Mutating an antibody Fv against VP2129

The target is UPF0352 protein VP2129 from Vibrio parahaemolyticus serotype O3:K6: MPITSKYTDEQVEKILAEVALVLEKHAASPELTLMIAGNIATNVLNQRVAASQRKLIAEKFAQALMSSLETPKTH

The starting Fv, with heavy (HC) and light (LC) chains each numbered sequentially: VH: QVQLVQSGAEVKKPGASVKVSCKASGYTDDIPVMNWMRQAPGQGLEWMGWIYSENGETTYADKFQGRVTFTLDTSISTAYMELSRLRSDDTAVYYCARKVYSGDSVVGEYWGQGTLVTVSS VL: DVVMTQSPLSLPVTLGQPASISCRSSQSVEYLRNVYLLHWYLQKPGQSPQLLIYLAKYRASGVPDRFSGSGSGTDFTLKISRVEAEDVGVYYCMQSLLSPYTFGQGTKLEIK

This is the structural model for those sequences.
Amino acid sequence: MPITSKYTDEQVEKILAEVALVLEKHAASPELTLMIAGNIATNVLNQRVAASQRKLIAEKFAQALMSSLETPKTH
Amino acid sequence: QVQLVQSGAEVKKPGASVKVSCKASGYTDDIPVMNWMRQAPGQGLEWMGWIYSENGETTYADKFQGRVTFTLDTSISTAYMELSRLRSDDTAVYYCARKVYSGDSVVGEYWGQGTLVTVSS
Amino acid sequence: DVVMTQSPLSLPVTLGQPASISCRSSQSVEYLRNVYLLHWYLQKPGQSPQLLIYLAKYRASGVPDRFSGSGSGTDFTLKISRVEAEDVGVYYCMQSLLSPYTFGQGTKLEIK
């Protein structure tokens, strides 16, 4: 049973499951998937974030991404 | 409602080729991935690959690379699987299958009735 | 190739009793955070396989709620809370994250 601190895990997982189904429906390659993710991030930054904050937020996003690339090793 | 109807059983000699058809009837979604599987008698399921109807892109399991070809004829809503250089261990029931997407993350899946291909010397 | 290992391979069950089938993958099948490309199928005698559970835990349309799926990482479980006669057949887990997509060996459920 998940315990959420600020957001519901079930809501996030449901959205991610629907995204996974859309990508699977279209046989999305890793390359296409990264292209789609990049377009979403860029559009959010350009249209929903104040221009003065865009580079700072983009840098934090990039840092979080790089940090996440060190995946867990074994079970 | 979509049904997948496959061509009938075939008996082939080693070295021959077989082409199995899989026709979608009823309403079909606009962009389907069609998967192909097989099941040898008394054995489990084995995935052979898929074809993506929008651009004809295919992926084949390495085991079948070079011997299998998937094609589509969208004018008659029919997918094909052709397997060449048949051997006795290719004797199996061959299935086509595609997922159906609802848009709310509920997924159904349609499978053809299966096509028995028997390869005997 | 991702090897899918099911346990048990044979599962005799008394009607009305629970049943549990394990599936272990040789590597993670996680696609997105907490989203696993792991699916469960039932092949009833003489029939084509039918989808029961997709993405480890979601029931396909029309599947009774006595079927449930759980798990994460490499360890997954299908549970039937009260086995009925129509549940007889061979159960397969399947991963669709990495080519070639692979099935477990199957678990034959039968009424004893």

All structures and binding changes here are computed by a model, not measured.

1. HC I31T/S105G with LC R33P seems, in the prediction, not to matter for binding. HC T31 picks up target H26 and LC P33 settles against target L16, but glycine at HC 105 gives up the serine's contact with target E18. The gains and losses may simply cancel. The starting design remains the parent sequence.

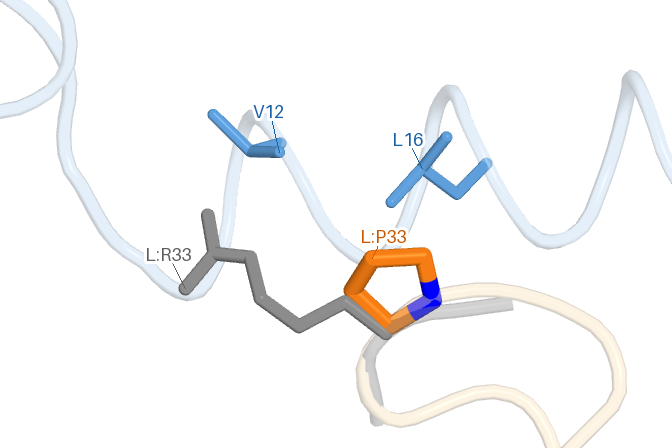
LC R33P near target V12 and L16, with the old side chain in gray, the new one in orange and target residues in blue. Only one of the repeated predictions is pictured each time, with dashes for its possible hydrogen bonds; the text follows the consensus of the predictions, so the two can differ.

2. Swapped into the parent sequence, HC I31T/E54G/E57R boosts predicted binding. In CDR-H2, E57 has no stable partner, whereas R57 hydrogen bonds to the backbone of target A27. HC G54 drops a marginal contact with target H26, and HC T31 only grazes target K25. Arginine's long reach plausibly suits the available backbone of this target loop, and shedding two carboxylates may suit a glutamate-rich site, though no single mutation is isolated. All three carry forward.

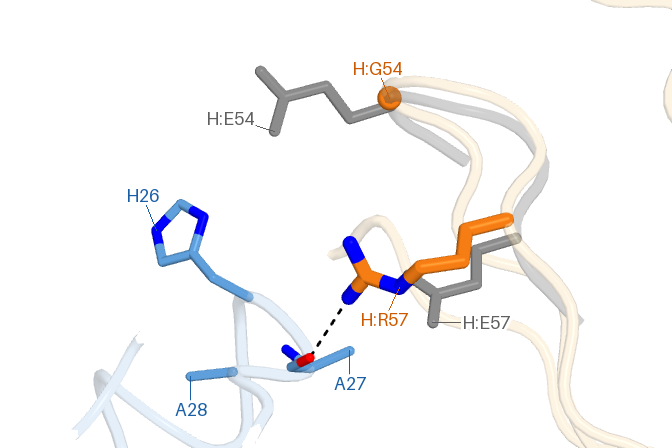
HC E57R and E54G beside target H26, A27 and A28.

3. According to the prediction, HC P32Y makes the Fv better at holding the target. Oddly, the proline rests against target K25 while the tyrosine hardly reaches it. The gains are next door in CDR-H1: D29 forms a salt bridge with target K25, and T31 packs against target K25 and H26. My reading is that tyrosine helps indirectly, by positioning the loop. This mutant becomes the parent sequence.

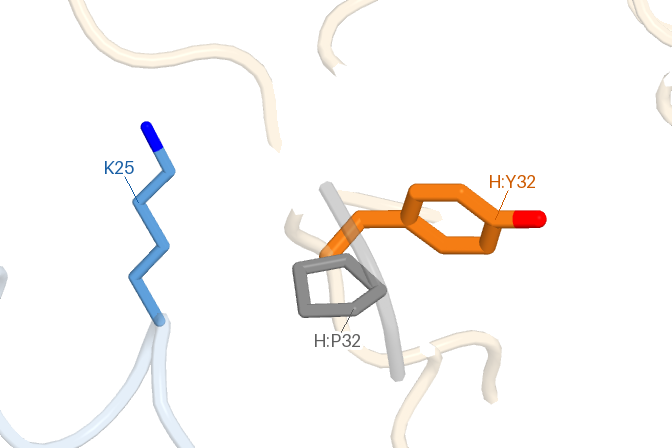
HC P32Y next to target K25.

4. What HC Y32E does to modelled binding is weaken it. Glutamate near a lysine sounds attractive, but it only skims target K25, as the tyrosine does. The HC D29 salt bridge and HC T31 packing disappear, and new contacts, including HC D30 against target K25, apparently don't compensate. That fits a loop-shaping role for HC Y32, which stays.

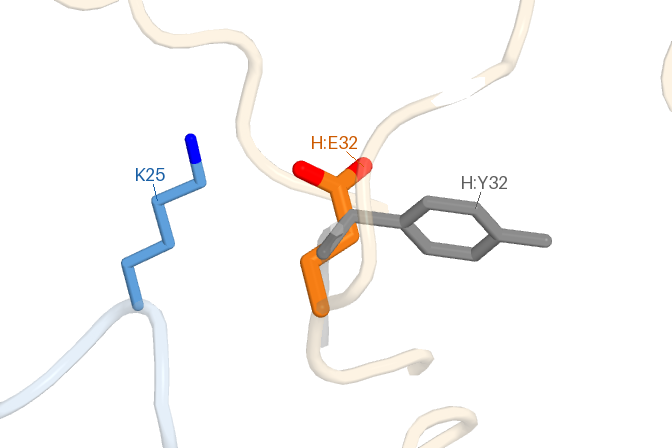
HC Y32E next to target K25.

5. HC Y52F/R57E appears to make little difference to computed binding. Phenylalanine keeps the ring against target H26 and A27 but lacks the hydroxyl that bonds to H26, while HC E57 lets go of target A27. Losing these hydrogen bonds is tolerated, so I wouldn't credit the arginine alone for mutant 2. Neither mutation is kept.

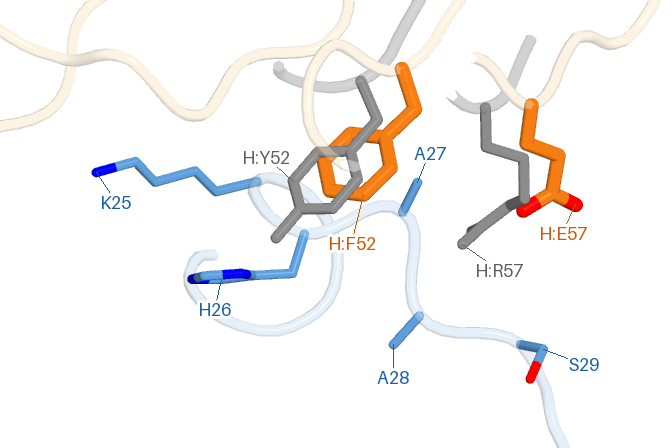
HC Y52F and R57E along target residues K25 to S29.

6. Introducing HC T31I/Y52F leaves predicted binding about level with the parent sequence. Isoleucine covers target K25 and H26 as threonine does, and HC F52 again keeps its packing without the hydrogen bond. Both replacements preserve much of the original shape, which suggests neither hydroxyl is essential. The parent sequence is unchanged.

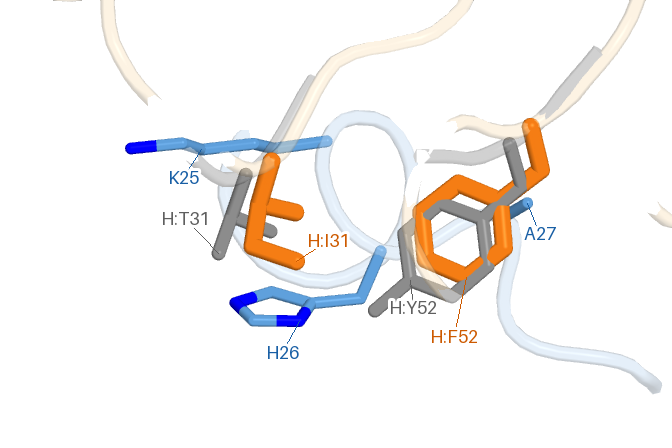
HC Y52F and T31I with target K25, H26 and A27.

7. By the model's estimate, HC T31E/D104N makes the Fv no better or worse at holding the target. HC E31 trades packing against target K25 for a hydrogen bond to target H26. Neutral HC N104 rests against target E18, which the like-charged aspartate scarcely meets. Meanwhile LC Y54 loses target L21, possibly offsetting any gain. The mutant is set aside.

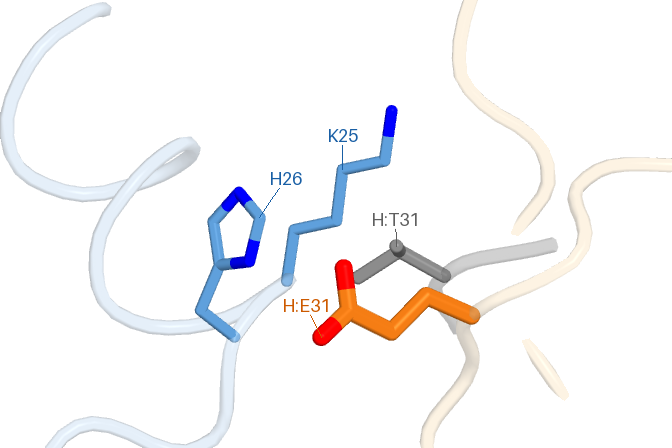
HC T31E beside target K25 and H26.

8. The expected effect of HC Y101T/S105D with LC K57R is to weaken binding. In CDR-H3, Y101 lies across target L21 and K25 and hydrogen bonds to target E24; the short threonine does none of this. HC D105 replaces a hydrogen bond to target E18 with a like-charge encounter, and the salt bridges from HC K99 to target E24 and HC D29 to target K25 vanish. LC R57 preserves the bridge to target E13, so I suspect the HC mutations. None is retained.

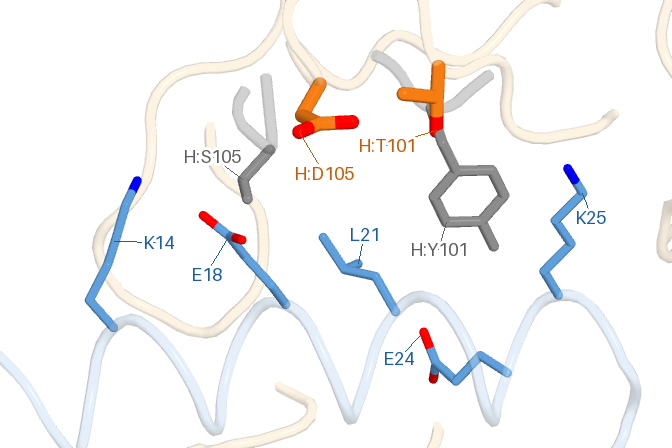
HC Y101T and S105D facing target E18, L21, E24 and K25.

9. HC Y101D/S105Y with LC Y31V seems to hurt binding in the model. HC D101 loses the tyrosine's contacts and brings negative charge to the region of target E24, whose bridge to HC K99 breaks again. LC Y31 covers target A20 and L23, but the smaller valine only brushes A20. HC Y105 still touches target E18, without the serine's hydrogen bond. Lost aromatic coverage of the helix is a likely cause, and the parent sequence stands.

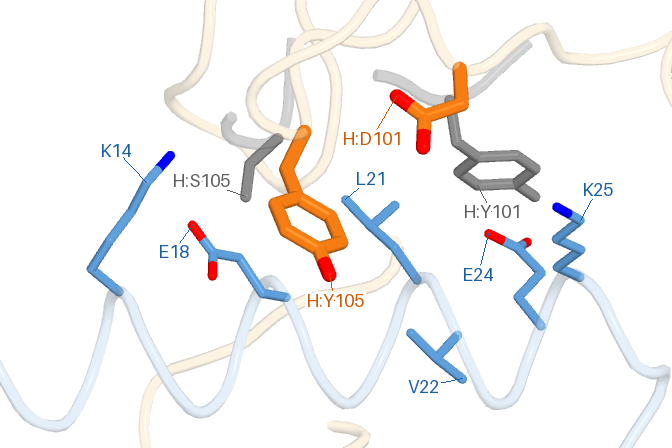
HC S105Y and Y101D facing target E18, L21, E24 and K25.

10. Placed in the parent sequence, HC N55D/G103D with LC Y31F does not appreciably alter predicted binding. Neither HC position engages the target before or after. LC F31 holds target A20 and L23 just as tyrosine does, so this nonpolar patch probably needs the ring more than the hydroxyl. The HC D29 salt bridge also drops out at no evident cost. Nothing carries forward.

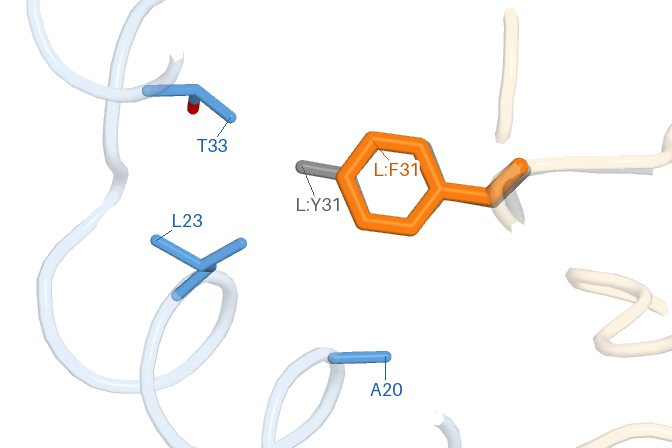
LC Y31F with target A20, L23 and T33.

11. The prediction for HC W50S/Y101L is an Fv that holds the target less well. Serine cannot fill the space where the bulky tryptophan meets target A27. HC L101 keeps the packing against target L21 and K25 but cannot hydrogen bond to target E24. CDR-H1 contacts also shift, with HC D30 taking over the salt bridge from D29. Either mutation could be responsible, and both are discarded.

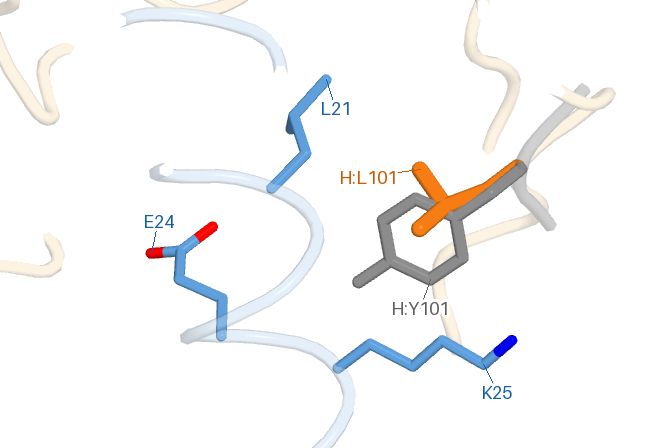
HC Y101L among target L21, E24 and K25.

12. What LC R33I/Y58L does to computed binding is reduce it. LC 33 stays at the fringe of target E13 and L16 but loses a positive charge near an acidic stretch. Leucine at LC 58 largely gives up the tyrosine's contact with target A17. A broad ring may reach that small alanine more easily, although the charge loss could matter too. The parent sequence stays.

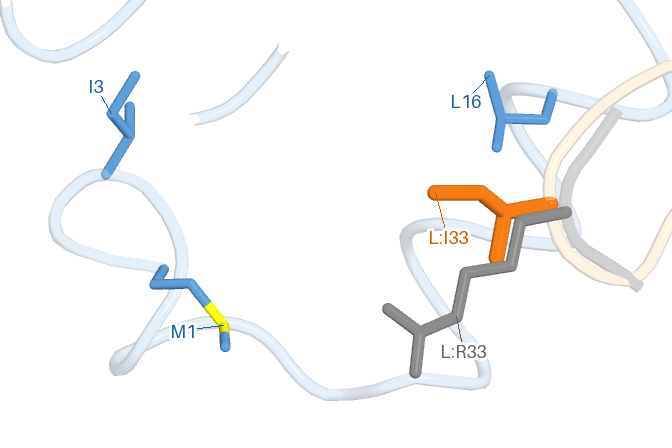
LC R33I near target M1, I3 and L16.

13. HC Y52H/S105H with LC R33F looks neutral for predicted binding. HC H52 keeps a ring against target H26 and A27 and bonds to the backbone of target K25 and H26. LC F33 gains packing against target D9 and E13, while HC H105 loses target E18 and the HC D29 bridge goes. It reads as an even trade and is not adopted.

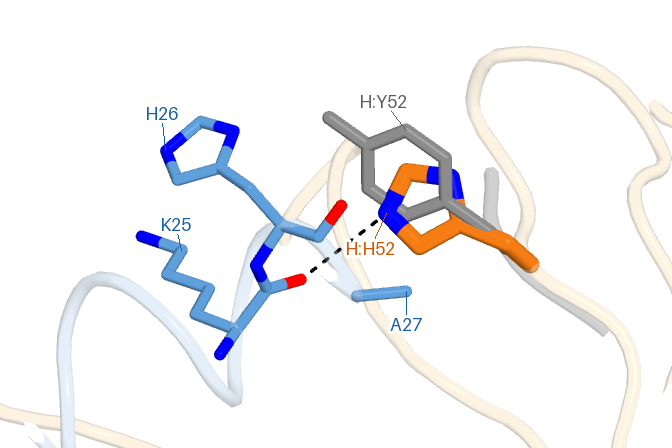
HC Y52H beside target K25, H26 and A27.

14. Swapped in alone, HC Y52T leaves modelled binding about where it is. Threonine gives up both the hydrogen bond and the packing with target H26, and only grazes target A27. The contacts don't explain why that costs so little, but the position is evidently permissive. The parent sequence keeps its tyrosine.

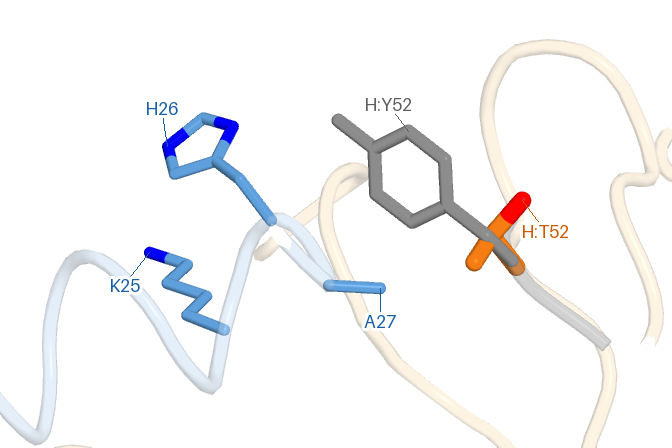
HC Y52T beside target K25, H26 and A27.

15. According to the model, HC W50L/Y52L with LC N34L loosens the Fv's hold. HC L50 loses target A27, HC L52 keeps A27 but not H26, and HC R57 disengages from A27 too. LC L34 touches target E13 without the asparagine's hydrogen bond. Given the tolerance at HC 52 and the result of mutant 11, losing HC W50 is my main suspect, though it isn't isolated. The mutant is dropped.

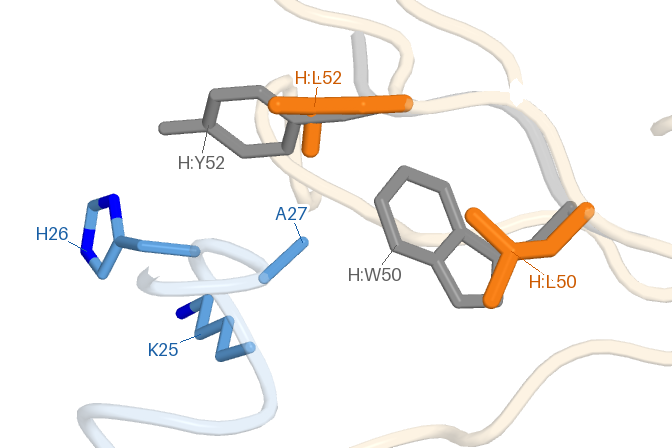
HC Y52L and W50L with target K25, H26 and A27.

16. The predicted effect of HC Y52F with LC N34G is to strengthen binding slightly. HC F52 still packs against target H26 and A27, LC G34 all but leaves target E13, and each loses a hydrogen bond. The contacts offer no clear reason for a gain. Since HC Y52F appears in the neutral mutants 5 and 6, glycine may be helping, perhaps by relaxing CDR-L1. Both mutations enter the parent sequence.

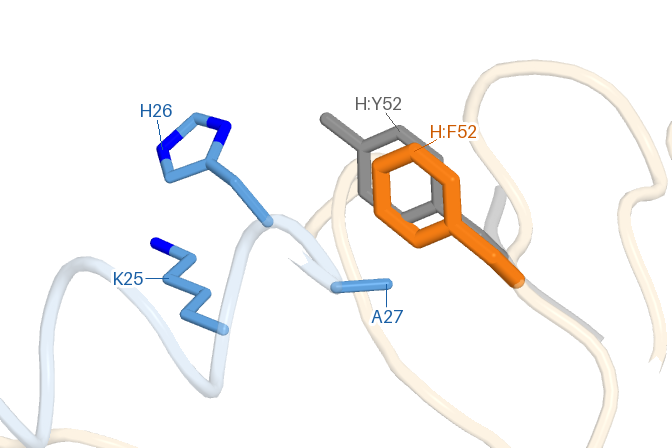
HC Y52F beside target K25, H26 and A27.

17. HC K99R/S105H with LC Y31L appears to harm computed binding. HC R99 preserves the salt bridge to target E24, and HC 105 is marginal to target L21 either way. LC L31 keeps target A20 but no longer reaches L23, while LC K57 loses its bridge to target E13 and LC Y58 loses target K14. These LC losses are the likelier explanation, again suggesting a ring at LC 31. None of the mutations is kept.

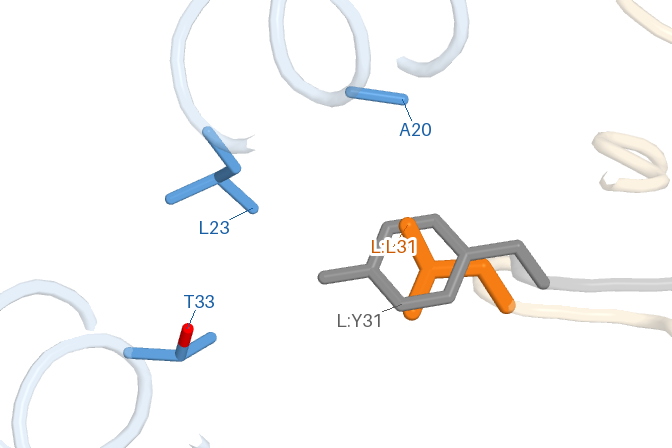
LC Y31L with target A20, L23 and T33.

18. Put into the parent sequence, HC T31Q with LC G34S impairs predicted binding. Glutamine exchanges the threonine's packing against target K25 and H26 for a hydrogen bond to H26. LC S34 restores a hydrogen bond to target E13, but LC Y58 loses target K14. Lost packing or lost glycine flexibility may outweigh the new bonds, so the parent sequence is retained.

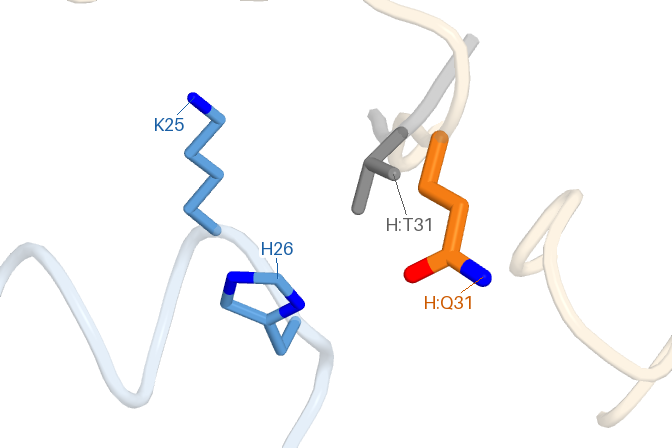
HC T31Q beside target K25 and H26.

The best design overall is mutant 16, which carries HC I31T/P32Y/Y52F/E54G/E57R and LC N34G. It is predicted to bind far better than the start, with moderate confidence in the modelled interface.

Its sequence: VH: QVQLVQSGAEVKKPGASVKVSCKASGYTDDTYVMNWMRQAPGQGLEWMGWIFSGNGRTTYADKFQGRVTFTLDTSISTAYMELSRLRSDDTAVYYCARKVYSGDSVVGEYWGQGTLVTVSS VL: DVVMTQSPLSLPVTLGQPASISCRSSQSVEYLRGVYLLHWYLQKPGQSPQLLIYLAKYRASGVPDRFSGSGSGTDFTLKISRVEAEDVGVYYCMQSLLSPYTFGQGTKLEIK

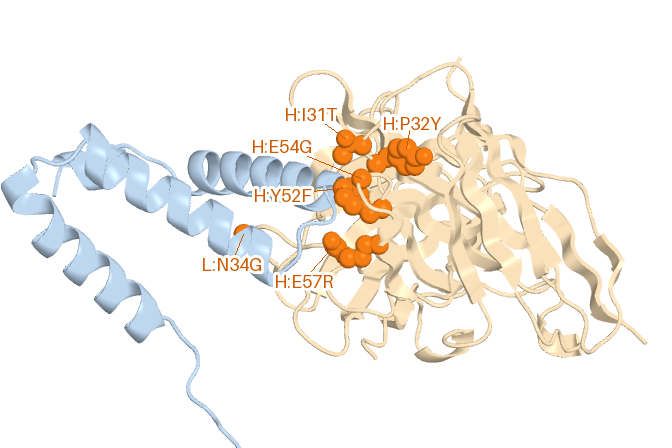
The final complex, with the target in pale blue, the Fv in pale orange and side chains that differ from the start as orange spheres.

So what does this target want? Along its helix, the predictions favor aromatic and aliphatic coverage: HC Y101 over target L21 and K25 with a hydrogen bond to E24, tyrosine or phenylalanine at LC 31 over target A20 and L23, and LC Y58 over target K14 and A17. LC L32, V35, Y54 and L55 complete that surface but are untested. Complementary charges surround it, with HC K99, LC K57 and LC R33 meeting target E24, E13 and D9 respectively, and HC D29 meeting target K25.

Around target H26 and A27, the favored combination is bulky HC W50, compact packing from HC T31, an apparently loop-shaping HC Y32, and HC G54/R57. HC 52 accepts several side chains, and glycine at LC 34 may help a little.

The predictions argue against glutamate at HC 32, acidic residues at HC 101 or 105, and replacing the rings at HC 50, HC 101, LC 31 or LC 58, though only the first is tested alone. They also give no reason to trade packing away for an extra hydrogen bond.